The target was a PTS EIIB type-3 domain-containing protein from unclassified Chloroflexota.

Target sequence: MGASADSSAALRVIMVCAGGMSSSLVEGHIRQAAEAVGLALDLRSMSVFELERIDFGLAPAVDVILVAPQVRFLRRSVERRTAPAGIAVLSIEPMDFGMADGEAILHKLLTATGRAPAARA

Starting binder sequence: NKKKIIKIIHFFVQYGLFVLMDKLFGDDDDDDDDETIRRKARIVERFQKRYERIFKRLVEILEKL

Predicted complex (target, then binder):
Amino acid sequence: MGASADSSAALRVIMVCAGGMSSSLVEGHIRQAAEAVGLALDLRSMSVFELERIDFGLAPAVDVILVAPQVRFLRRSVERRTAPAGIAVLSIEPMDFGMADGEAILHKLLTATGRAPAARA
Amino acid sequence: NKKKIIKIIHFFVQYGLFVLMDKLFGDDDDDDDDETIRRKARIVERFQKRYERIFKRLVEILEKL
């Protein structure tokens, strides 16, 4: 039996992106997908420069950083910076981001964190 | 309808920007220092802001039709 120790706690996710209306659309679709499966999600979108200001030693725990395709060059820099804190860093596939496919992005989040969707019959 | 048109505009903007960034930066980012990362980020933001202004106006025009 796989125990989802964090199923009652919100999954804390930062999406780093280029910003603007596009981030809001993708963000909303991820939240909708999470609601549909009963996952508590704390999702925030940030620019590269906003992410640069975060002190991962002082900030609330972050479980995952999603890297939008437009800023894919950032991935290794973010991985180096967040490795001491054990934060997962995932690239969003260009098609998933472009289509605003919240379900595909959520599936990637769940797979990487070992979370299962809420078991609701 | 409006939601469908917005998603179409979103796709072309974001996928197009990805293709451009991939051709410019995507092959070799292992050795980028912080200054290079910031420079690339400024370039991306500049393109995103210009595209977003254009596509916001397009959405506004389409909503009036």

All structures and changes in binding described here were predicted by computation, and none was measured.

The first round introduced Phe11His and Met21Asn into the binder's first helix. The variant was predicted to underperform the parent sequence, meaning the best design so far, and was set aside. Phe11 had lain against target Met95, Gly98 and Met99, whereas histidine reached only Met99. Asn21 replaced packing against target Gln70 with a hydrogen bond to its backbone. Either polar substitution could have weakened the nonpolar contact.

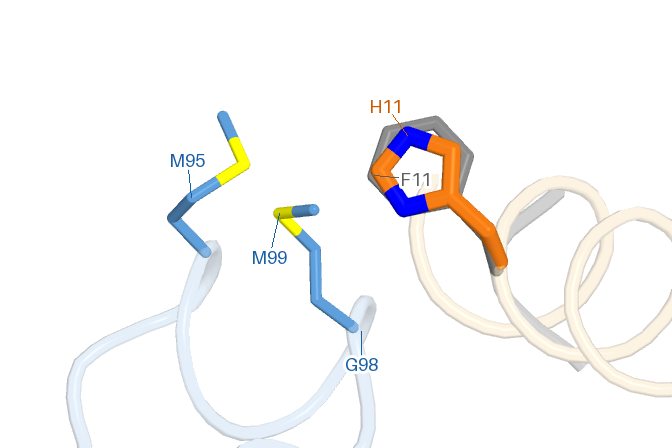
Phe11His beside target Met95, Gly98 and Met99, with the old side chain in gray, the new one in orange and target residues in blue. Only one of the repeated predictions is pictured each time, with dashes for its possible hydrogen bonds; the text counts only contacts that most of the models share.

The second round paired Leu17Tyr with Glu45Leu, giving a much weaker predicted binder that was dropped. Tyr17 still met target Gln70, and Leu45, in the second helix, still met target Phe49. However, binder Gln14 lost its backbone hydrogen bond to Gln70, and binder Met21 lost its packing there. The bulkier tyrosine may have disturbed its neighbors, although the mutations were not tested separately.

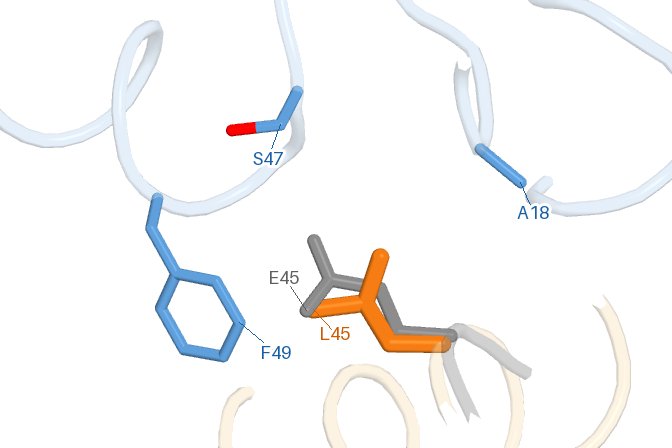
Glu45Leu with target Ala18, Ser47 and Phe49.

With Phe11Arg and Tyr15His in round three, computed binding came out weaker, and the parent sequence stayed. Arg11 retained target Gly98 and Met99 but not Met95, while His15 gave up the tyrosine's contact with target Pro94. Charge beside the methionines, or the loss of an aromatic ring against proline, could account for the decline.

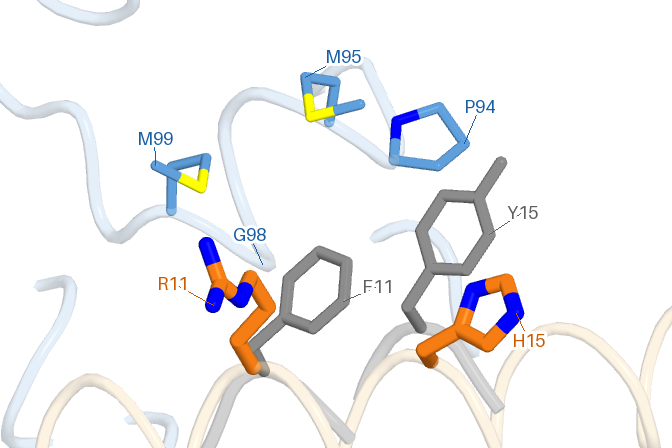
Phe11Arg and Tyr15His with target Pro94, Met95, Gly98 and Met99.

Round four's Phe18Ile and Asp34His were expected to leave binding about unchanged, and were not kept. Like phenylalanine, Ile18 rested on target Pro69 and Pro94, though it touched Gln70 in place of Arg72. His34 added a contact with target Glu52. An aliphatic side chain apparently could also cover the prolines.

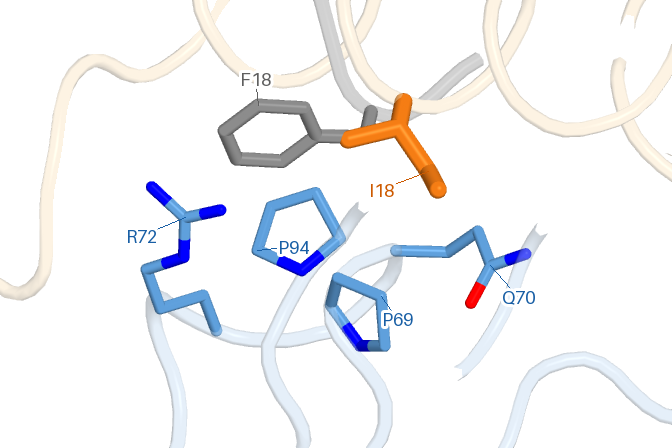
Phe18Ile with target Pro69, Gln70, Arg72 and Pro94.

In round five, the Phe25Trp variant's predicted binding paralleled that of the parent sequence, which was retained. Both rings packed against target Phe73 from the end of the first helix, and the larger one found no additional partner.

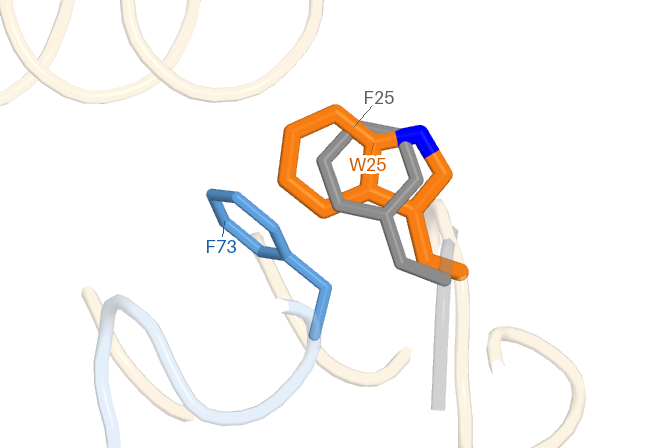
Phe25Trp with target Phe73.

Round six combined Phe18Tyr and Asp28Gly. This variant was a stronger predicted binder and became the parent sequence. Tyr18 preserved the packing on target Pro69 and Pro94 and added a hydrogen bond to Arg72. In the binder's acidic loop, Asp28 had made no steady contact, while Gly28 grazed target Phe73 and Arg76. The added hydroxyl, a more flexible loop, or both may have helped.

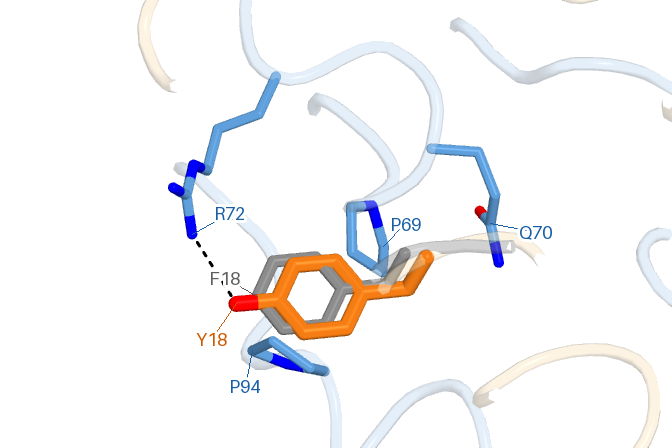
Phe18Tyr with target Pro69, Gln70, Arg72 and Pro94.

With Phe11Ala in round seven, modelled binding came out about equal to that of the parent sequence, and the mutation was not adopted. Alanine lost target Met95 but still touched Gly98 and Met99, and its backbone formed a hydrogen bond with that of Gly98. The ring therefore seemed dispensable. The declines with histidine and arginine more likely reflected their polarity or their companion mutations than the loss of Met95.

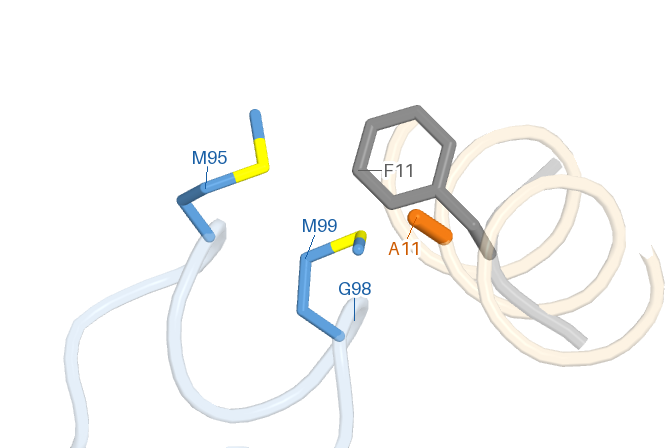
Phe11Ala with target Met95, Gly98 and Met99.

Round eight's Gln48Asn, in the second helix, was predicted to strengthen binding and was carried forward. Glutamine had packed on target Ala18 and formed a hydrogen bond to the backbone of Gly19. Asparagine kept both interactions and also bonded to the Ala18 backbone, while binder Val44 gained contact with target Val71. Being one methylene shorter probably placed the amide better against the exposed backbone of this target loop.

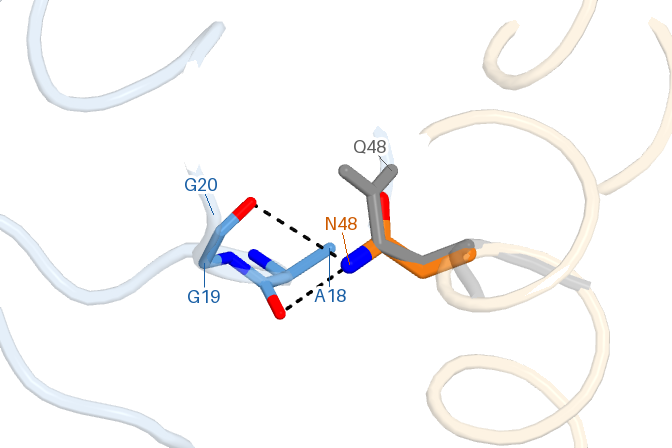
Gln48Asn with target Ala18, Gly19 and Gly20.

In round nine, the variant with Asp32Leu and Lys56Tyr was computed to match the parent sequence, and was not kept. Loop position 32 exchanged a glancing contact with target Arg80 for equally light ones with Phe73 and Ser77. Tyr56 lay against target Met21, as lysine had. The binder lost salt bridges to target Arg72 and Arg76 and gained one to Arg80, with no clear net effect.

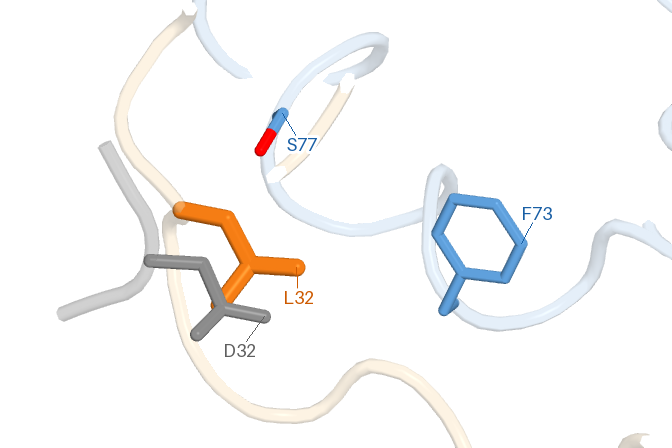
Asp32Leu with target Phe73 and Ser77.

The Val44Met variant of round ten was no different in predicted binding, so valine stayed. Methionine maintained the packing on target Val71 and Phe73 and extended to Ala18. The site seemed to accommodate a longer, flexible side chain without rewarding it.

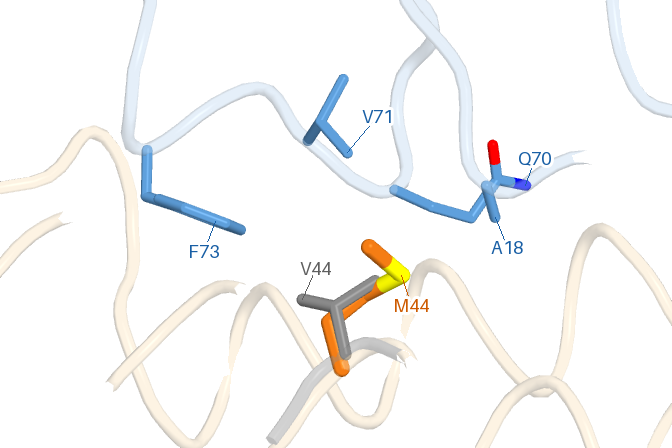
Val44Met with target Ala18, Gln70, Val71 and Phe73.

With Met21Phe and Arg38Met in round eleven, predicted binding came out far weaker, and both were discarded. Met38 packed against target Val48, Phe49 and Glu52 but could not reproduce the arginine's salt bridge to that glutamate. Phe21 still touched target Gln70, yet binder Leu17 no longer did. The missing charge pair and crowding by the rigid ring were both plausible causes.

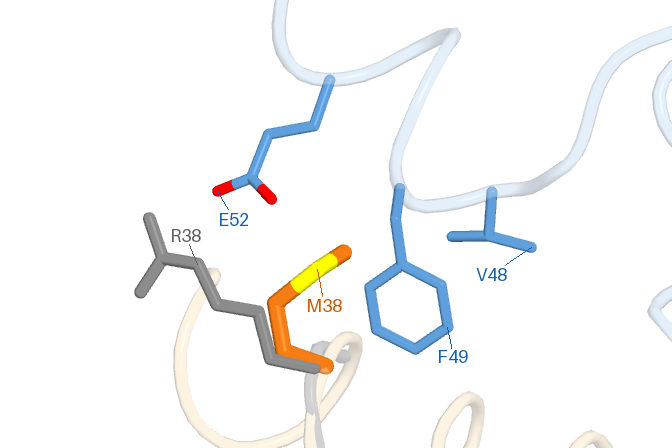
Arg38Met with target Val48, Phe49 and Glu52.

Round twelve's Asp27Ala was expected to leave binding essentially unchanged and was not retained. It removed a salt bridge between the binder's loop and target Arg72, leaving only faint contact with Arg72 and Phe73. That charge pair evidently contributed little, as is common where water competes for the charges.

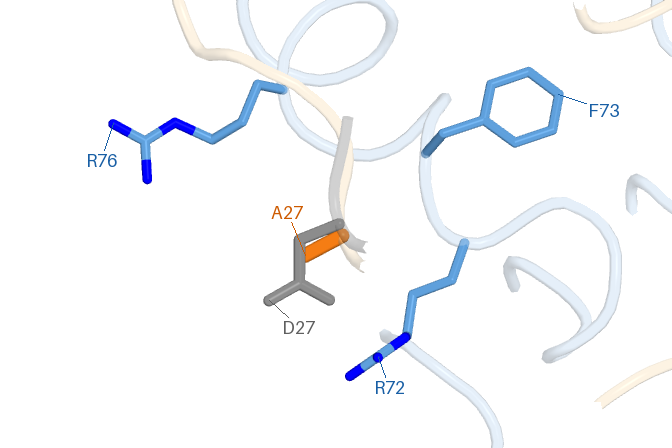
Asp27Ala with target Arg72, Phe73 and Arg76.

In round thirteen, the variant carrying Met21Glu and Gly26Ala was predicted to fall far short of the parent sequence and was dropped. Glu21 kept contact with target Gln70, reached Phe73 and formed a salt bridge with Arg72, while binder Asp27 lost its own bridge to that arginine. Ala26 lost the glycine's slight contacts with Arg72 and Phe73, and binder His10 lost hydrogen bonds to the backbone of target Ser22 and Gly98. Partly burying a carboxylate, or stiffening the start of the loop, may have outweighed the new contacts.

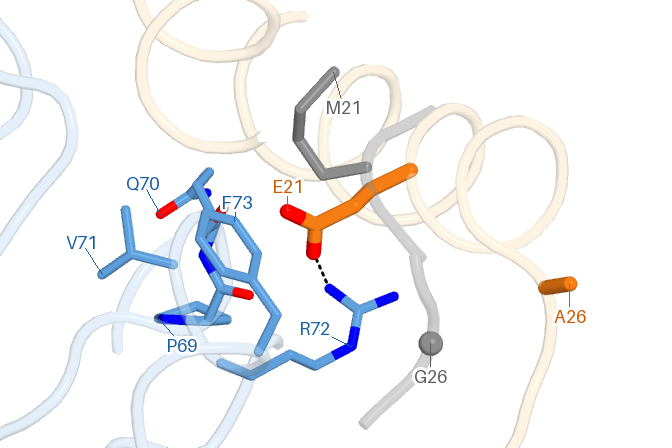
Met21Glu and Gly26Ala with target Pro69, Gln70, Val71, Arg72 and Phe73.

Round fourteen brought Leu17Gly and Phe55Asn, producing a far weaker modelled binder that was also set aside. Leu17 had packed on target Gln70 and Phe55 on target Met21, and their replacements scarcely reached those partners. Nonpolar contact thus dwindled on both helices, and glycine may additionally have destabilized the first.

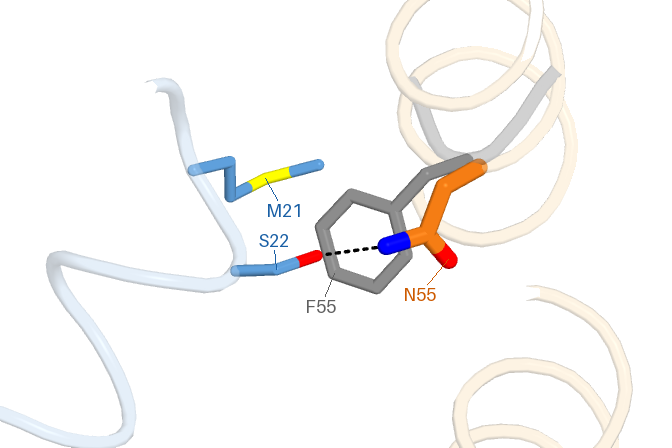
Phe55Asn with target Met21 and Ser22.

With Asn1Ser and Gln14Thr in round fifteen, computed binding came out stronger, and the variant became the parent sequence. Neither residue at position 1 contacted the target steadily. Thr14 gave up the glutamine's side-chain hydrogen bonds to target Ser22 and Gln70, but kept its backbone bond to Gln70 and its packing on Phe97. Binder His10 gained a hydrogen bond to the Phe97 backbone. The compact threonine may have let the helix settle better, although its effect was not isolated.

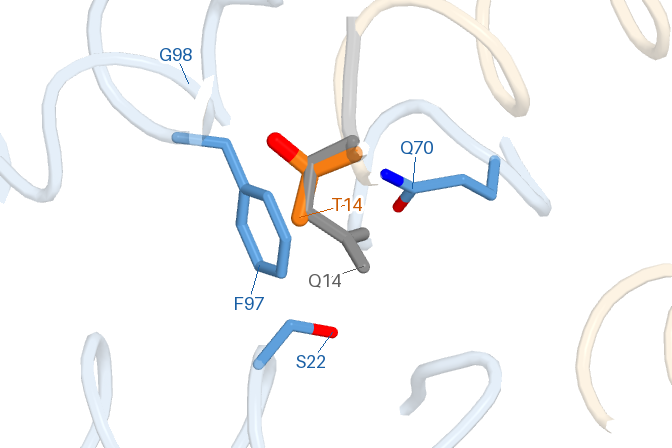
Gln14Thr with target Ser22, Gln70, Phe97 and Gly98.

Round sixteen's Phe25Gly and Val44Ile were predicted to weaken binding greatly and were not kept. Gly25 lost the contact with target Phe73, and Ile44, though larger than valine, only brushed Ala18, Gln70, Val71 and Phe73. The binder's loop also lost hydrogen bonds to target Arg76 and Arg80. Since tryptophan at 25 and methionine at 44 had each been tolerated, the trouble may have been loosened packing around Phe73 from both sides.

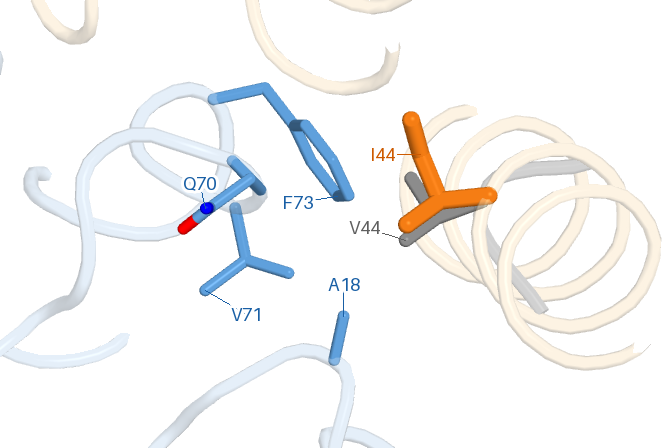
Val44Ile with target Ala18, Gln70, Val71 and Phe73.

In round seventeen, the variant with Met21Leu and Phe55Tyr paralleled the parent sequence in predicted binding and did not replace it. Leu21 preserved the packing on target Gln70, while Tyr55 stayed on target Met21 and added Ser22. Leucine was the only replacement at binder position 21 not accompanied by a decline, suggesting a preference for a medium-sized, nonpolar side chain.

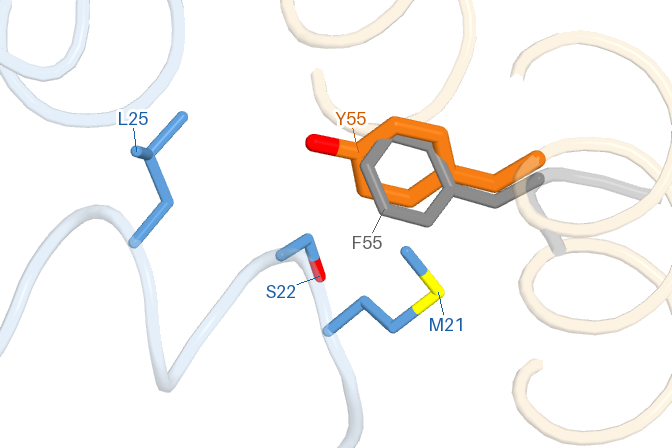
Phe55Tyr with target Met21, Ser22 and Leu25.

Round eighteen combined Tyr18Pro with Phe55Tyr, giving a much weaker predicted binder, and the parent sequence stood. Tyr55 again lay on target Met21. Pro18 touched target Pro69 and Gln70 but lost Pro94, and binder His10 lost its hydrogen bonds to target Phe97 and Gly98. Because Phe55Tyr had just been tolerated, proline was the likelier cause, as it lacks the backbone hydrogen a helix needs and may have distorted this one.

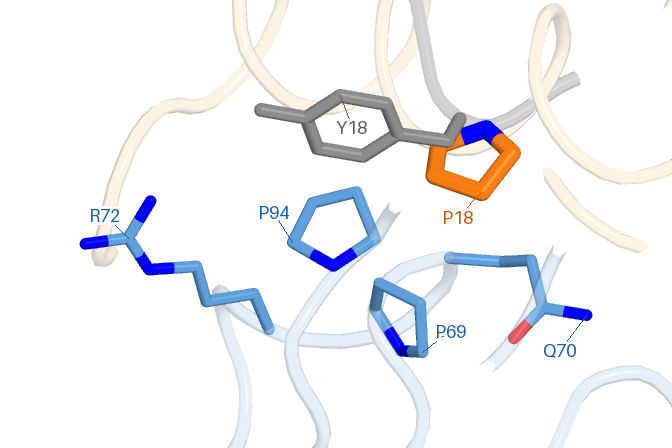
Tyr18Pro with target Pro69, Gln70, Arg72 and Pro94.

The best design was that of round fifteen, carrying Asn1Ser, Gln14Thr, Phe18Tyr, Asp28Gly and Gln48Asn. It was predicted to bind far better than the starting design, with a confidently modelled interface.

Final binder sequence: SKKKIIKIIHFFVTYGLYVLMDKLFGDGDDDDDDETIRRKARIVERFNKRYERIFKRLVEILEKL

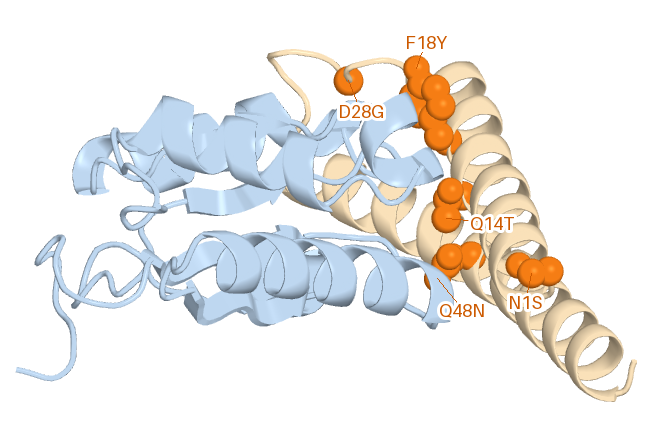
The whole final complex, with the target in pale blue, the binder in pale orange and side chains that differ from the start as orange spheres.

The predictions favored a binder whose first helix laid nonpolar side chains along the target: leucine at 17 and methionine or leucine at 21 against Gln70, and an aromatic ring at 25 against Phe73. Binder Tyr15 covered target Pro94, and Tyr18 covered both Pro69 and Pro94, though its hydrogen bond to Arg72 did not persist in the final model. Binder His10 bonded to the backbone of target Phe97 and Gly98, with the compact Thr14 nearby, while position 11 accepted phenylalanine or alanine.

On the second helix, the clearest preference was for asparagine at 48, facing the backbone of target Ala18 and Gly19. The favored design also had Arg38 paired with target Glu52, Val44 against target Val71 and Phe73, its own Glu52 bonded to target Met21 and Ser22, and an aromatic residue at 55 on target Met21. In the loop, Gly28 and Asp30 met target Arg76.

The predictions argued against glycine or proline at the first helix's contact positions, bulky rings at 17 or 21, polar residues at 11 or 21, and loss of the charge at 38, although each was tested only alongside another mutation. Simply enlarging a side chain that already fitted brought no expected gain.